# Side-chain substitutions in a nanobody against a LysR family regulator

The site posed a problem of mixed chemistry: a largely helical surface on which methionine, alanine, leucine and aromatic side chains lay among acidic, basic and neutral polar ones. A binder had to cover the nonpolar patches without stranding the charges beside them. The target was a LysR family transcriptional regulator from Mogibacterium timidum, possibly a single domain of it, and the binder was a 116-residue nanobody.

Target sequence: MNDLQIDYFMAVATNSSFTKTSEELFVSQPAISKQIALMEKELGVKLFIRNNKRTELTEAGRRYYDFLADTRQRWETSSTRSQSSRELRVRL

Starting nanobody: QVQLVESGGGLVRTGGSLRLSCAASGSTSNILFWKWYRQAPGLQREWIATILISGIVEYASSVEGRFTGSRENEETVYLYLNNLEPEDTAVYYCEVKLIGSTESYWGQGTQVTVSS

Co-folded model of the target and the binder:
Amino acid sequence: MNDLQIDYFMAVATNSSFTKTSEELFVSQPAISKQIALMEKELGVKLFIRNNKRTELTEAGRRYYDFLADTRQRWETSSTRSQSSRELRVRL
Amino acid sequence: QVQLVESGGGLVRTGGSLRLSCAASGSTSNILFWKWYRQAPGLQREWIATILISGIVEYASSVEGRFTGSRENEETVYLYLNNLEPEDTAVYYCEVKLIGSTESYWGQGTQVTVSS
């Protein structure tokens, strides 16, 4: 899991929309979707429930989003991001 | 509720350099990303760069290689403008987006003028 994947996850979760995130970050929607899918594959869980009209967090996605939001001031260190990924896996 | 103040603009000659700053105050612990835009007279506002919470920076192709964004801390980002050309003359704005909010916050802008 890398910094870009976490950044895109946080943005999509905040917007509840891949389309709005694509527009806001000036990055193609397929590129964002690919990074989220790689993140989900690494974690072994889905983070979003997707349908044609809505983007919603799964329970695991909600827990990860809330965890990352709570540790925001620690985002400036790479060890904090690595610990966050391990801690989420323990919680799941 | 975040207030943004851009600074560092000025008059420079072609080929010159400037460093722009965007300083945030208020509830700054929740900033998700920072964006830089510019707007020349009579033109639409142009996206220039996004500084993500991780510190990764993404650039518009028009400025890649000449401009460098960086985050100093949770409250301040920079935009380094190098090899400036008259076409870079514009008001430069920053924008922030907060975690958990659909609202964005904007500064008043800082003027950059590049003379030939």

All structures and binding outcomes were computed, and none was measured. Residues were numbered sequentially along each chain, without an antibody numbering scheme. Each mutant was made from, and compared with, the best design so far, called the template. All substitutions were in the binder.

## 1. Positions 32 and 102

The first mutant had aspartate in place of Leu32 and serine in place of Thr102. Leu32, in CDR1, had packed against target Met10, Ala11 and Thr14, while Thr102, in CDR3, had grazed target Lys20. Carrying both, the binder was impaired in predicted binding. No reliable pose emerged. A carboxylate on a largely nonpolar patch was the likelier cause, though it was not tested alone.

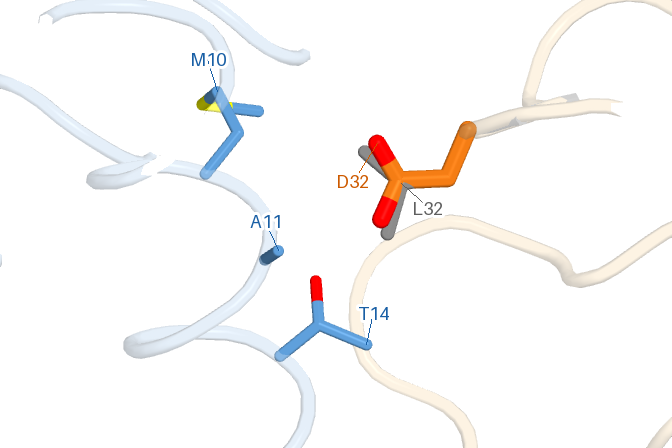
Aspartate in place of Leu32, overlaid on the template's pose near Met10, Ala11 and Thr14, with the old side chain gray, the new one orange and target residues blue. Only one of the repeated predictions is pictured each time, with dashes for its possible hydrogen bonds; a bond that most other predictions lack is treated as absent in the text.

## 2. Positions 98 and 100

CDR3 received valine in place of Leu98, which had brushed target Thr14, and tyrosine in place of Gly100, whose backbone had hydrogen-bonded to target Tyr65. The pair reduced predicted binding. The complex could not be modelled with confidence, and neither substitution could be singled out.

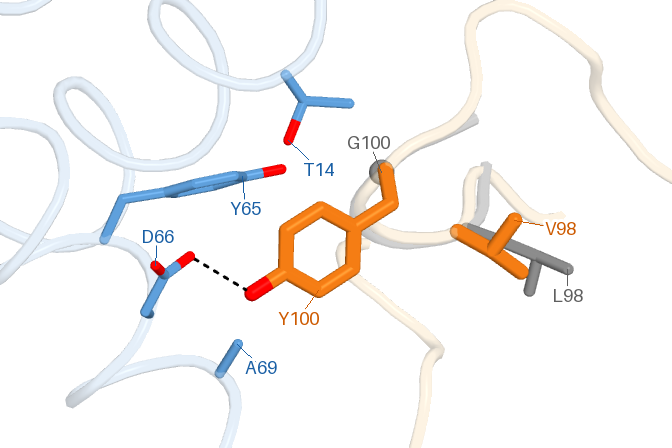
Valine in place of Leu98 and tyrosine in place of Gly100, with target Thr14, Tyr65, Asp66 and Ala69.

## 3. Positions 33 and 52

This mutant combined aspartate in place of Phe33 with phenylalanine in place of Leu52. Phe33, in CDR1, had rested on target Glu24 and Leu25, and Leu52, in CDR2, on target Asp7. The substitutions disfavored predicted binding and left the pose uncertain. Aspartate may have been repelled by Glu24, or the ring at position 52 may have been too bulky.

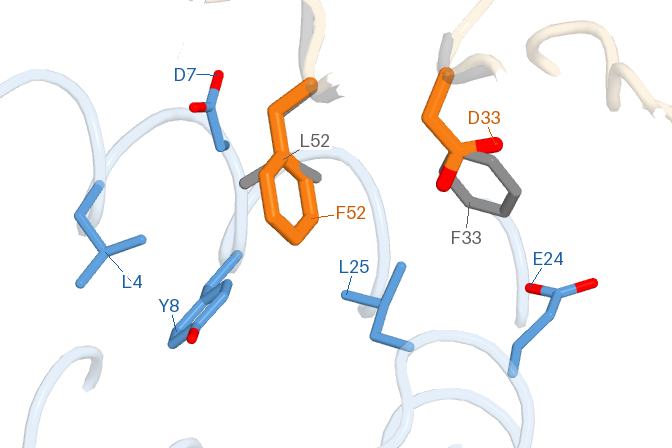
Aspartate in place of Phe33 and phenylalanine in place of Leu52, overlaid on the template's pose near target Asp7, Glu24 and Leu25.

## 4. Position 58

Serine in place of Glu58, a CDR2 residue that had hydrogen-bonded to target Tyr8, was examined alone. Predicted binding was diminished, and no dependable pose was found. Serine was probably too short to keep a bond on which this template relied.

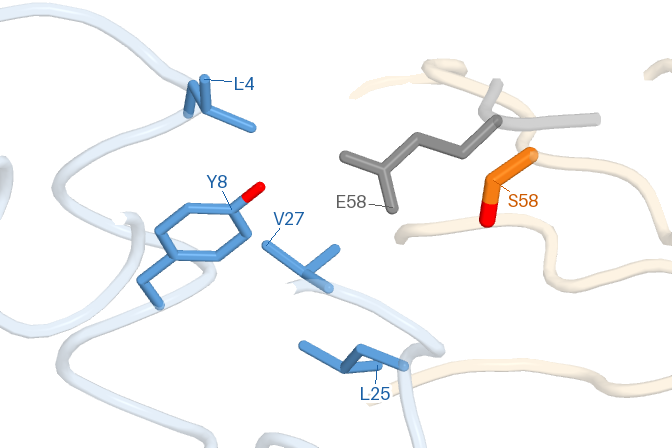
Serine in place of Glu58, with target Leu4, Tyr8, Leu25 and Val27.

## 5. Position 33

Leucine in place of Phe33 removed the ring that had lain against target Glu24 and Leu25. Carrying it, the binder was predicted to bind less well, and its placement was uncertain. Because leucine is also nonpolar, the result suggested that the ring's size or flat face mattered.

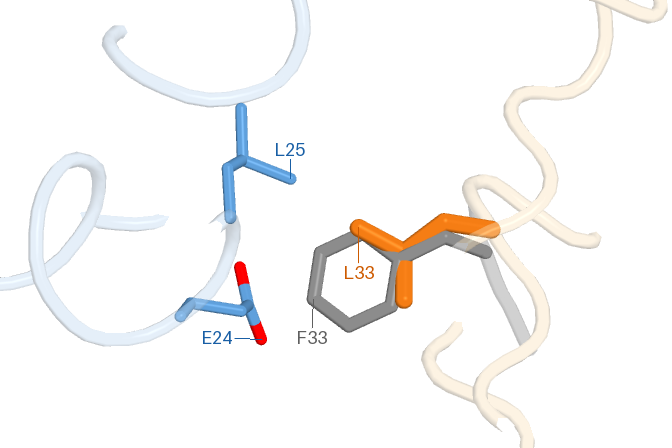
Leucine in place of Phe33, with target Glu24 and Leu25.

## 6. Positions 53 and 54

CDR2 received aspartate in place of Ile53 and alanine in place of Ser54. Ile53 had packed against target Arg72. Ser54 had touched target Asp3 and hydrogen-bonded to target Asp7 through both backbone and side chain. The changes lowered predicted binding and gave no trustworthy pose. Any attraction between aspartate and Arg72 apparently failed to offset the loss of nonpolar bulk, the serine hydroxyl, or both.

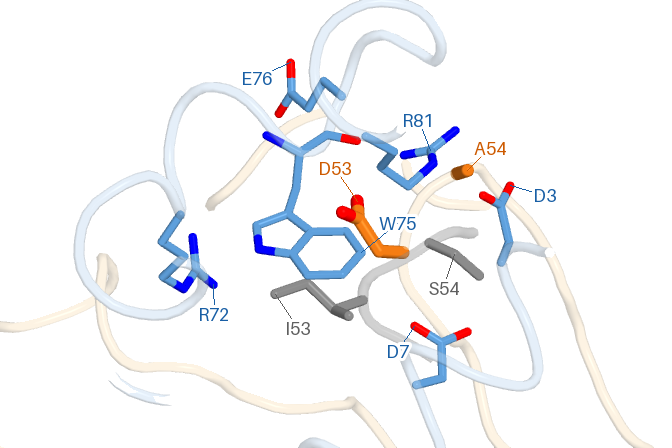
Aspartate in place of Ile53 and alanine in place of Ser54, overlaid on the template's pose near target Asp3, Asp7 and Arg72.

## 7. Positions 52 and 100

This mutant had valine in place of Leu52, which had packed against target Asp7, and arginine in place of Gly100, the backbone partner of target Tyr65. The combination disfavored predicted binding, and no convincing complex formed in the model. The shorter valine may have fallen short of Asp7, but its effect was not isolated.

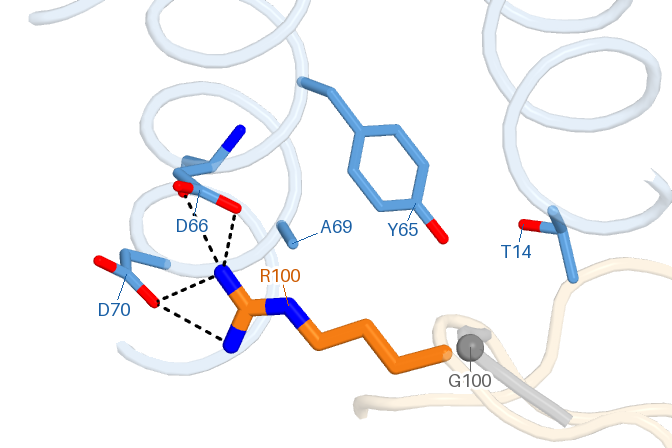
Arginine in place of Gly100, with target Thr14, Tyr65, Asp66 and Asp70.

## 8. Positions 56 and 97

Histidine in place of Ile56 was examined with arginine in place of Lys97. Ile56, in CDR2, had contacted target Asp3 and Leu4. Lys97, in CDR3, had hydrogen-bonded to target Asn15 and both packed and formed a salt bridge with target Glu24, close to the like charge of target Lys20. Predicted binding was enhanced, and this mutant became the template.

His56 kept only the Leu4 contact. Arg97 kept the hydrogen bond and salt bridge, still near Lys20, but lost the packing. Elsewhere, binder Gly100 gained a backbone hydrogen bond to target Thr14, and binder Glu58 traded its Tyr8 bond for packing against target Val27. Arginine's broad guanidinium group may have spanned Asn15 and Glu24 better, although the gain could not be assigned to either substitution.

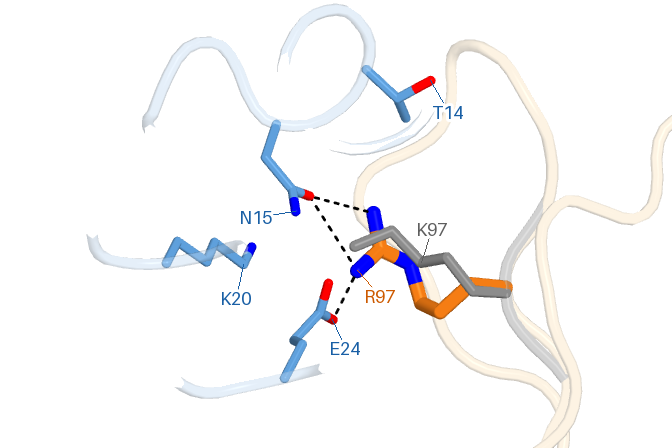
Arginine in place of Lys97, with target Thr14, Asn15, Lys20 and Glu24.

## 9. Position 58

Serine in place of Glu58 was tested on the new template, where the glutamate had lain against target Val27. Carrying it, the binder was improved in predicted binding and became the template. Ser58 only grazed target Leu25, while binder Arg97 gained packing against Glu24. The reversal from mutant 4 suggested that glutamate was useful while bonded to Tyr8, but a liability once its charge sat beside a nonpolar residue.

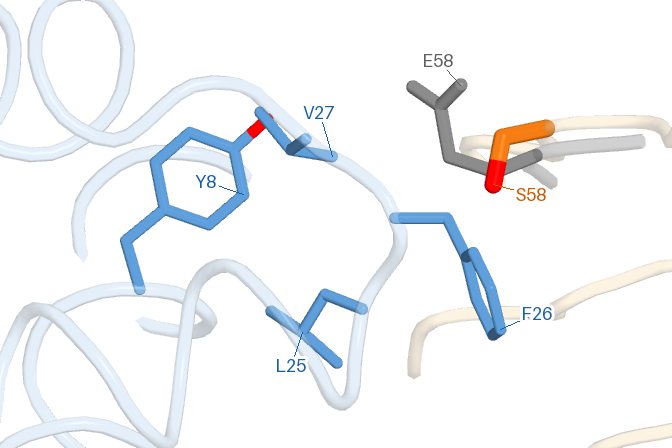
Serine in place of Glu58, with target Tyr8, Leu25, Phe26 and Val27.

## 10. Positions 32 and 33

CDR1 received proline in place of Leu32 and tyrosine in place of Phe33. The old residues had covered target Met10, Ala11 and Thr14, and target Glu24 and Leu25, respectively. The pair sharply reduced predicted binding, leaving no reliable pose. Proline, which shortens the side chain and constrains the backbone, was the more disruptive change chemically and the likelier cause.

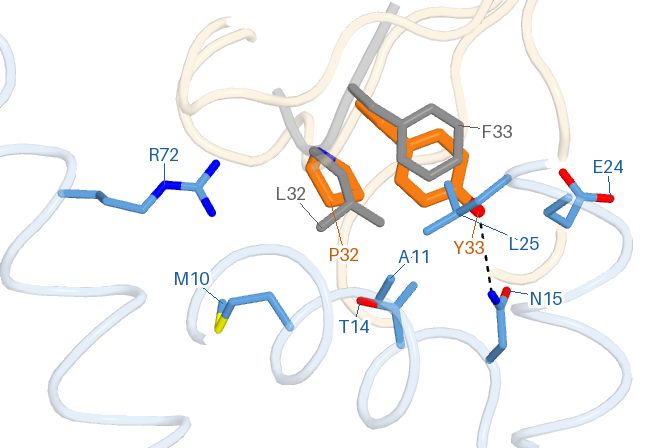
Proline in place of Leu32 and tyrosine in place of Phe33, with target Met10, Ala11, Thr14, Glu24 and Leu25.

## 11. Position 97

Phenylalanine in place of Arg97 replaced the residue that had hydrogen-bonded to target Asn15 and packed and paired with target Glu24. This substitution strongly disfavored predicted binding, and the pose was unresolved. A phenyl ring offers neither a charge nor a hydrogen-bond donor, so both polar partners were probably left unsatisfied.

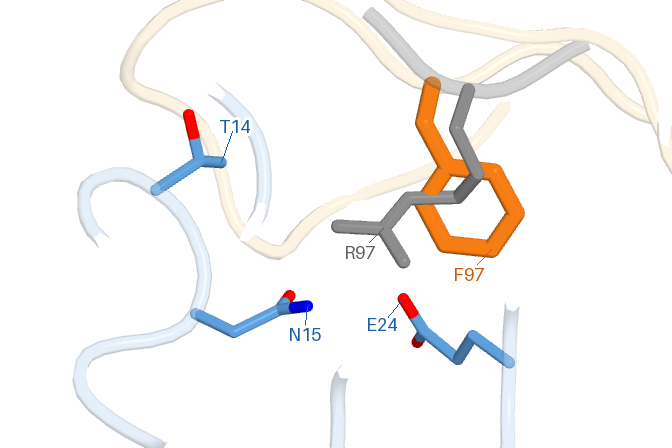
Phenylalanine in place of Arg97, with target Thr14, Asn15 and Glu24.

## 12. Positions 29 and 50

Arginine in place of Ser29 was examined with isoleucine in place of Thr50. Ser29, in CDR1, had met target Glu76 through packing and a backbone hydrogen bond. Thr50, in CDR2, had lightly touched target Glu24, Leu25 and Phe26. Predicted binding was essentially unaffected, and the template was retained.

On the target, Arg29 packed against Gln73, hydrogen-bonded to the Trp75 backbone and formed a salt bridge with Glu76. Ile50 packed against Leu25, and binder Lys35 against Glu24. The added contacts did not explain the neutral result.

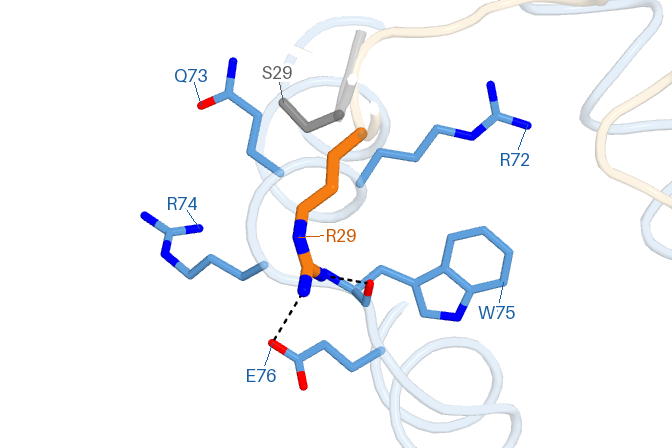
Arginine in place of Ser29, with target Gln73, Trp75 and Glu76.

## 13. Position 101

Lysine in place of Ser101 altered a CDR3 residue that had only skimmed target Thr14. Carrying it, the binder was about unchanged in predicted binding, and the substitution was not kept. Lys101 remained just as peripheral, and binder Ser29 lost its packing against Glu76. The new charge apparently found no partner.

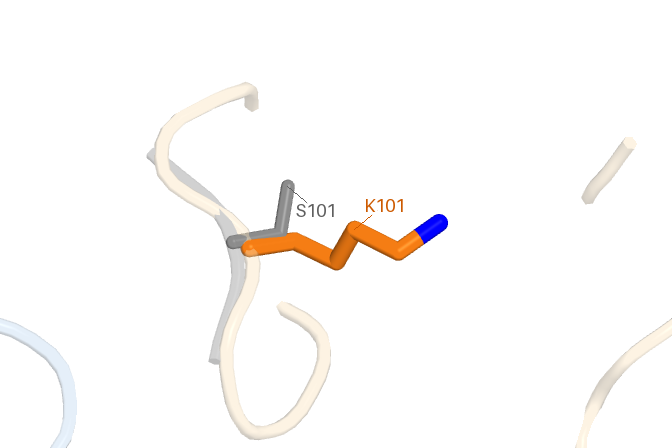
Lysine in place of Ser101, with no target residue near enough to be drawn.

## 14. Positions 54 and 100

This mutant had proline in place of Ser54 and aspartate in place of Gly100. Ser54 had engaged target Asp3 and Asp7, and the Gly100 backbone had bonded to target Thr14 and Tyr65. Together the substitutions greatly reduced predicted binding and gave no credible pose. Proline lacks both the hydroxyl and the amide hydrogen that can bond to Asp7, while aspartate added negative charge near target Asp66. Either could have been responsible.

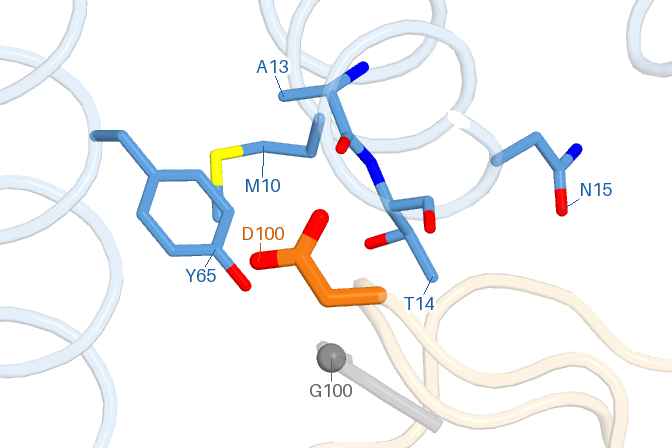
Aspartate in place of Gly100, overlaid on the template's pose near target Met10, Thr14 and Tyr65.

## 15. Positions 29 and 97

Arginine in place of Ser29, which had contacted target Glu76, was paired with methionine in place of Arg97, the partner of target Asn15 and Glu24. The pair heavily disfavored predicted binding, and the binder could not be placed reliably. Since Arg29 had been tolerated in mutant 12, the loss of charge and hydrogen bonding at position 97 was the probable cause.

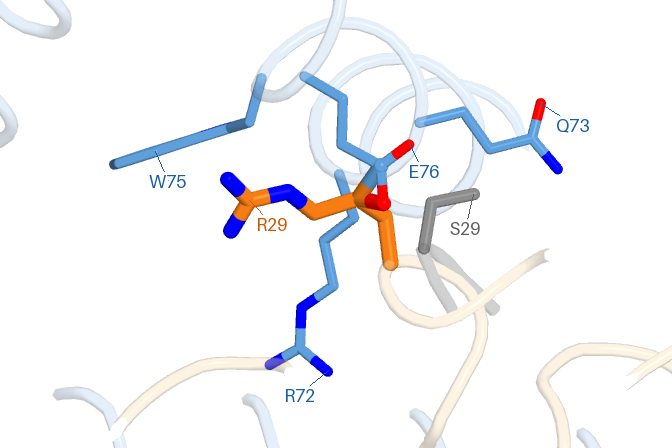
Arginine in place of Ser29, with target Arg72, Gln73, Trp75 and Glu76.

## 16. Positions 33 and 101

Tyrosine was examined in place of both Phe33, which had packed against target Glu24 and Leu25, and Ser101, at the edge of target Thr14. Predicted binding was largely unaffected, so the template stood.

Tyr33 kept the Leu25 contact and hydrogen-bonded to Glu24, while Tyr101 scarcely reached Thr14. Binder Lys35 gained a salt bridge with Glu24, but Arg97 and Ser29 lost their packing against Glu24 and Glu76, respectively. These changes may have cancelled. The tolerance of Tyr33 further implicated proline in mutant 10.

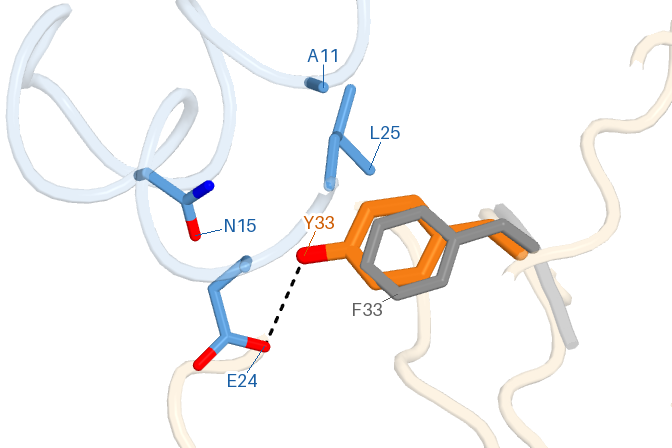
Tyrosine in place of Phe33, with target Ala11, Asn15, Glu24 and Leu25.

## 17. Positions 32 and 99

This mutant had glutamate in place of Leu32 and tyrosine in place of Ile99. Leu32 had covered target Met10, Ala11 and Thr14, and Ile99, in CDR3, had packed against target Met10, Tyr65 and Arg72. Carrying both, the binder was severely impaired in predicted binding, with no settled pose. Both aliphatic contacts with Met10 had been replaced, so buried charge, crowding or both may have contributed.

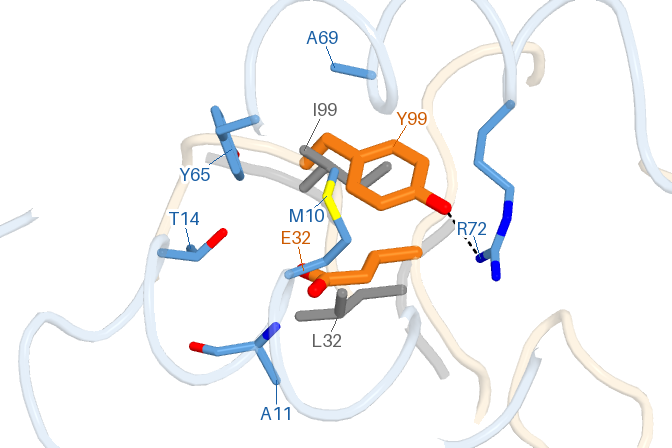
Glutamate in place of Leu32 and tyrosine in place of Ile99, with target Met10, Ala11, Thr14, Tyr65 and Arg72.

## 18. Positions 53 and 100

Phenylalanine in place of Ile53, which had packed against target Arg72, was combined with arginine in place of Gly100, whose backbone had bonded to target Thr14 and Tyr65. The pair boosted predicted binding, and this mutant became the template.

Phe53 stayed against Arg72, where a ring could offer a cation–π interaction. Arg100 lost the Thr14 bond but kept the one to Tyr65, packed against that residue and formed a salt bridge with target Asp66. Neither substitution was isolated. The poorer result with Arg100 in mutant 7 may have reflected Val52 or the earlier template.

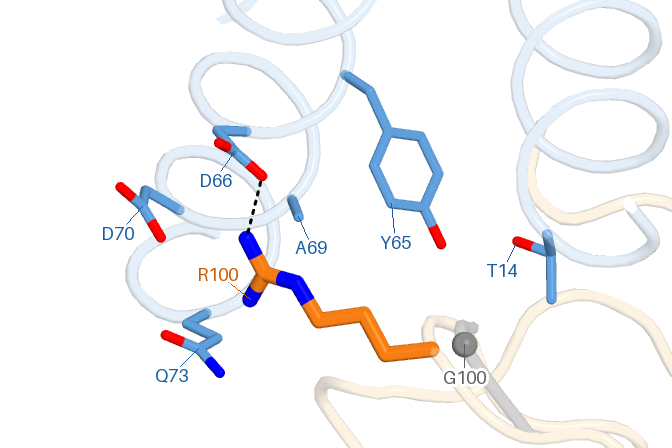
Arginine in place of Gly100, with target Thr14, Tyr65, Asp66 and Ala69.

## The resulting design

Mutant 18 was the best design overall, with a confidently modelled interface and far better predicted binding than the starting nanobody. It carried Phe53, His56, Ser58, Arg97 and Arg100.

Final sequence: QVQLVESGGGLVRTGGSLRLSCAASGSTSNILFWKWYRQAPGLQREWIATILFSGHVSYASSVEGRFTGSRENEETVYLYLNNLEPEDTAVYYCEVRLIRSTESYWGQGTQVTVSS

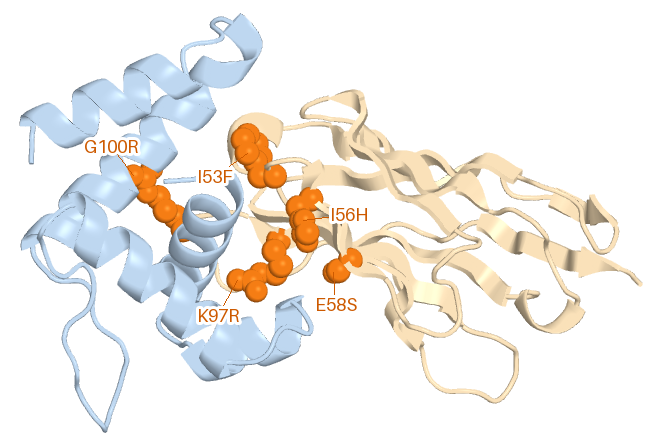
The final complex, with the target pale blue, the binder pale orange and side chains that differ from the start shown as orange spheres.

## What the predictions favored

The predictions favored a nonpolar center, with binder Leu32 over target Met10, Ala11 and Thr14, and an aromatic ring at binder position 33 over Glu24 and Leu25. Binder Leu52 against Asp7 and Leu25, Ile99 against Ala69, and the untested framework residue Trp47 against Phe26 completed this packing.

Around that center, they favored side chains matched to the target's polar groups. The clearest need was a cationic hydrogen-bond donor at binder position 97 for Asn15 and Glu24. The best design also used Ser54 to bond to Asp7, and Phe53 and Arg100, supported only as a pair, to meet Arg72 and Asp66. His56, introduced with Arg97, lay against Leu4. A small neutral residue was preferred at position 58 only once the Tyr8 bond had gone.

The predictions argued against nonpolar residues at binder position 97 and leucine at 33. With less certainty, because the substitutions came in pairs, they also disfavored acids at 32, 33, 53 and 100, proline at 32 and 54, and loss of the hydroxyl at 54. Larger side chains at 29, 50 and 101 brought no evident predicted gain, even where they added contacts.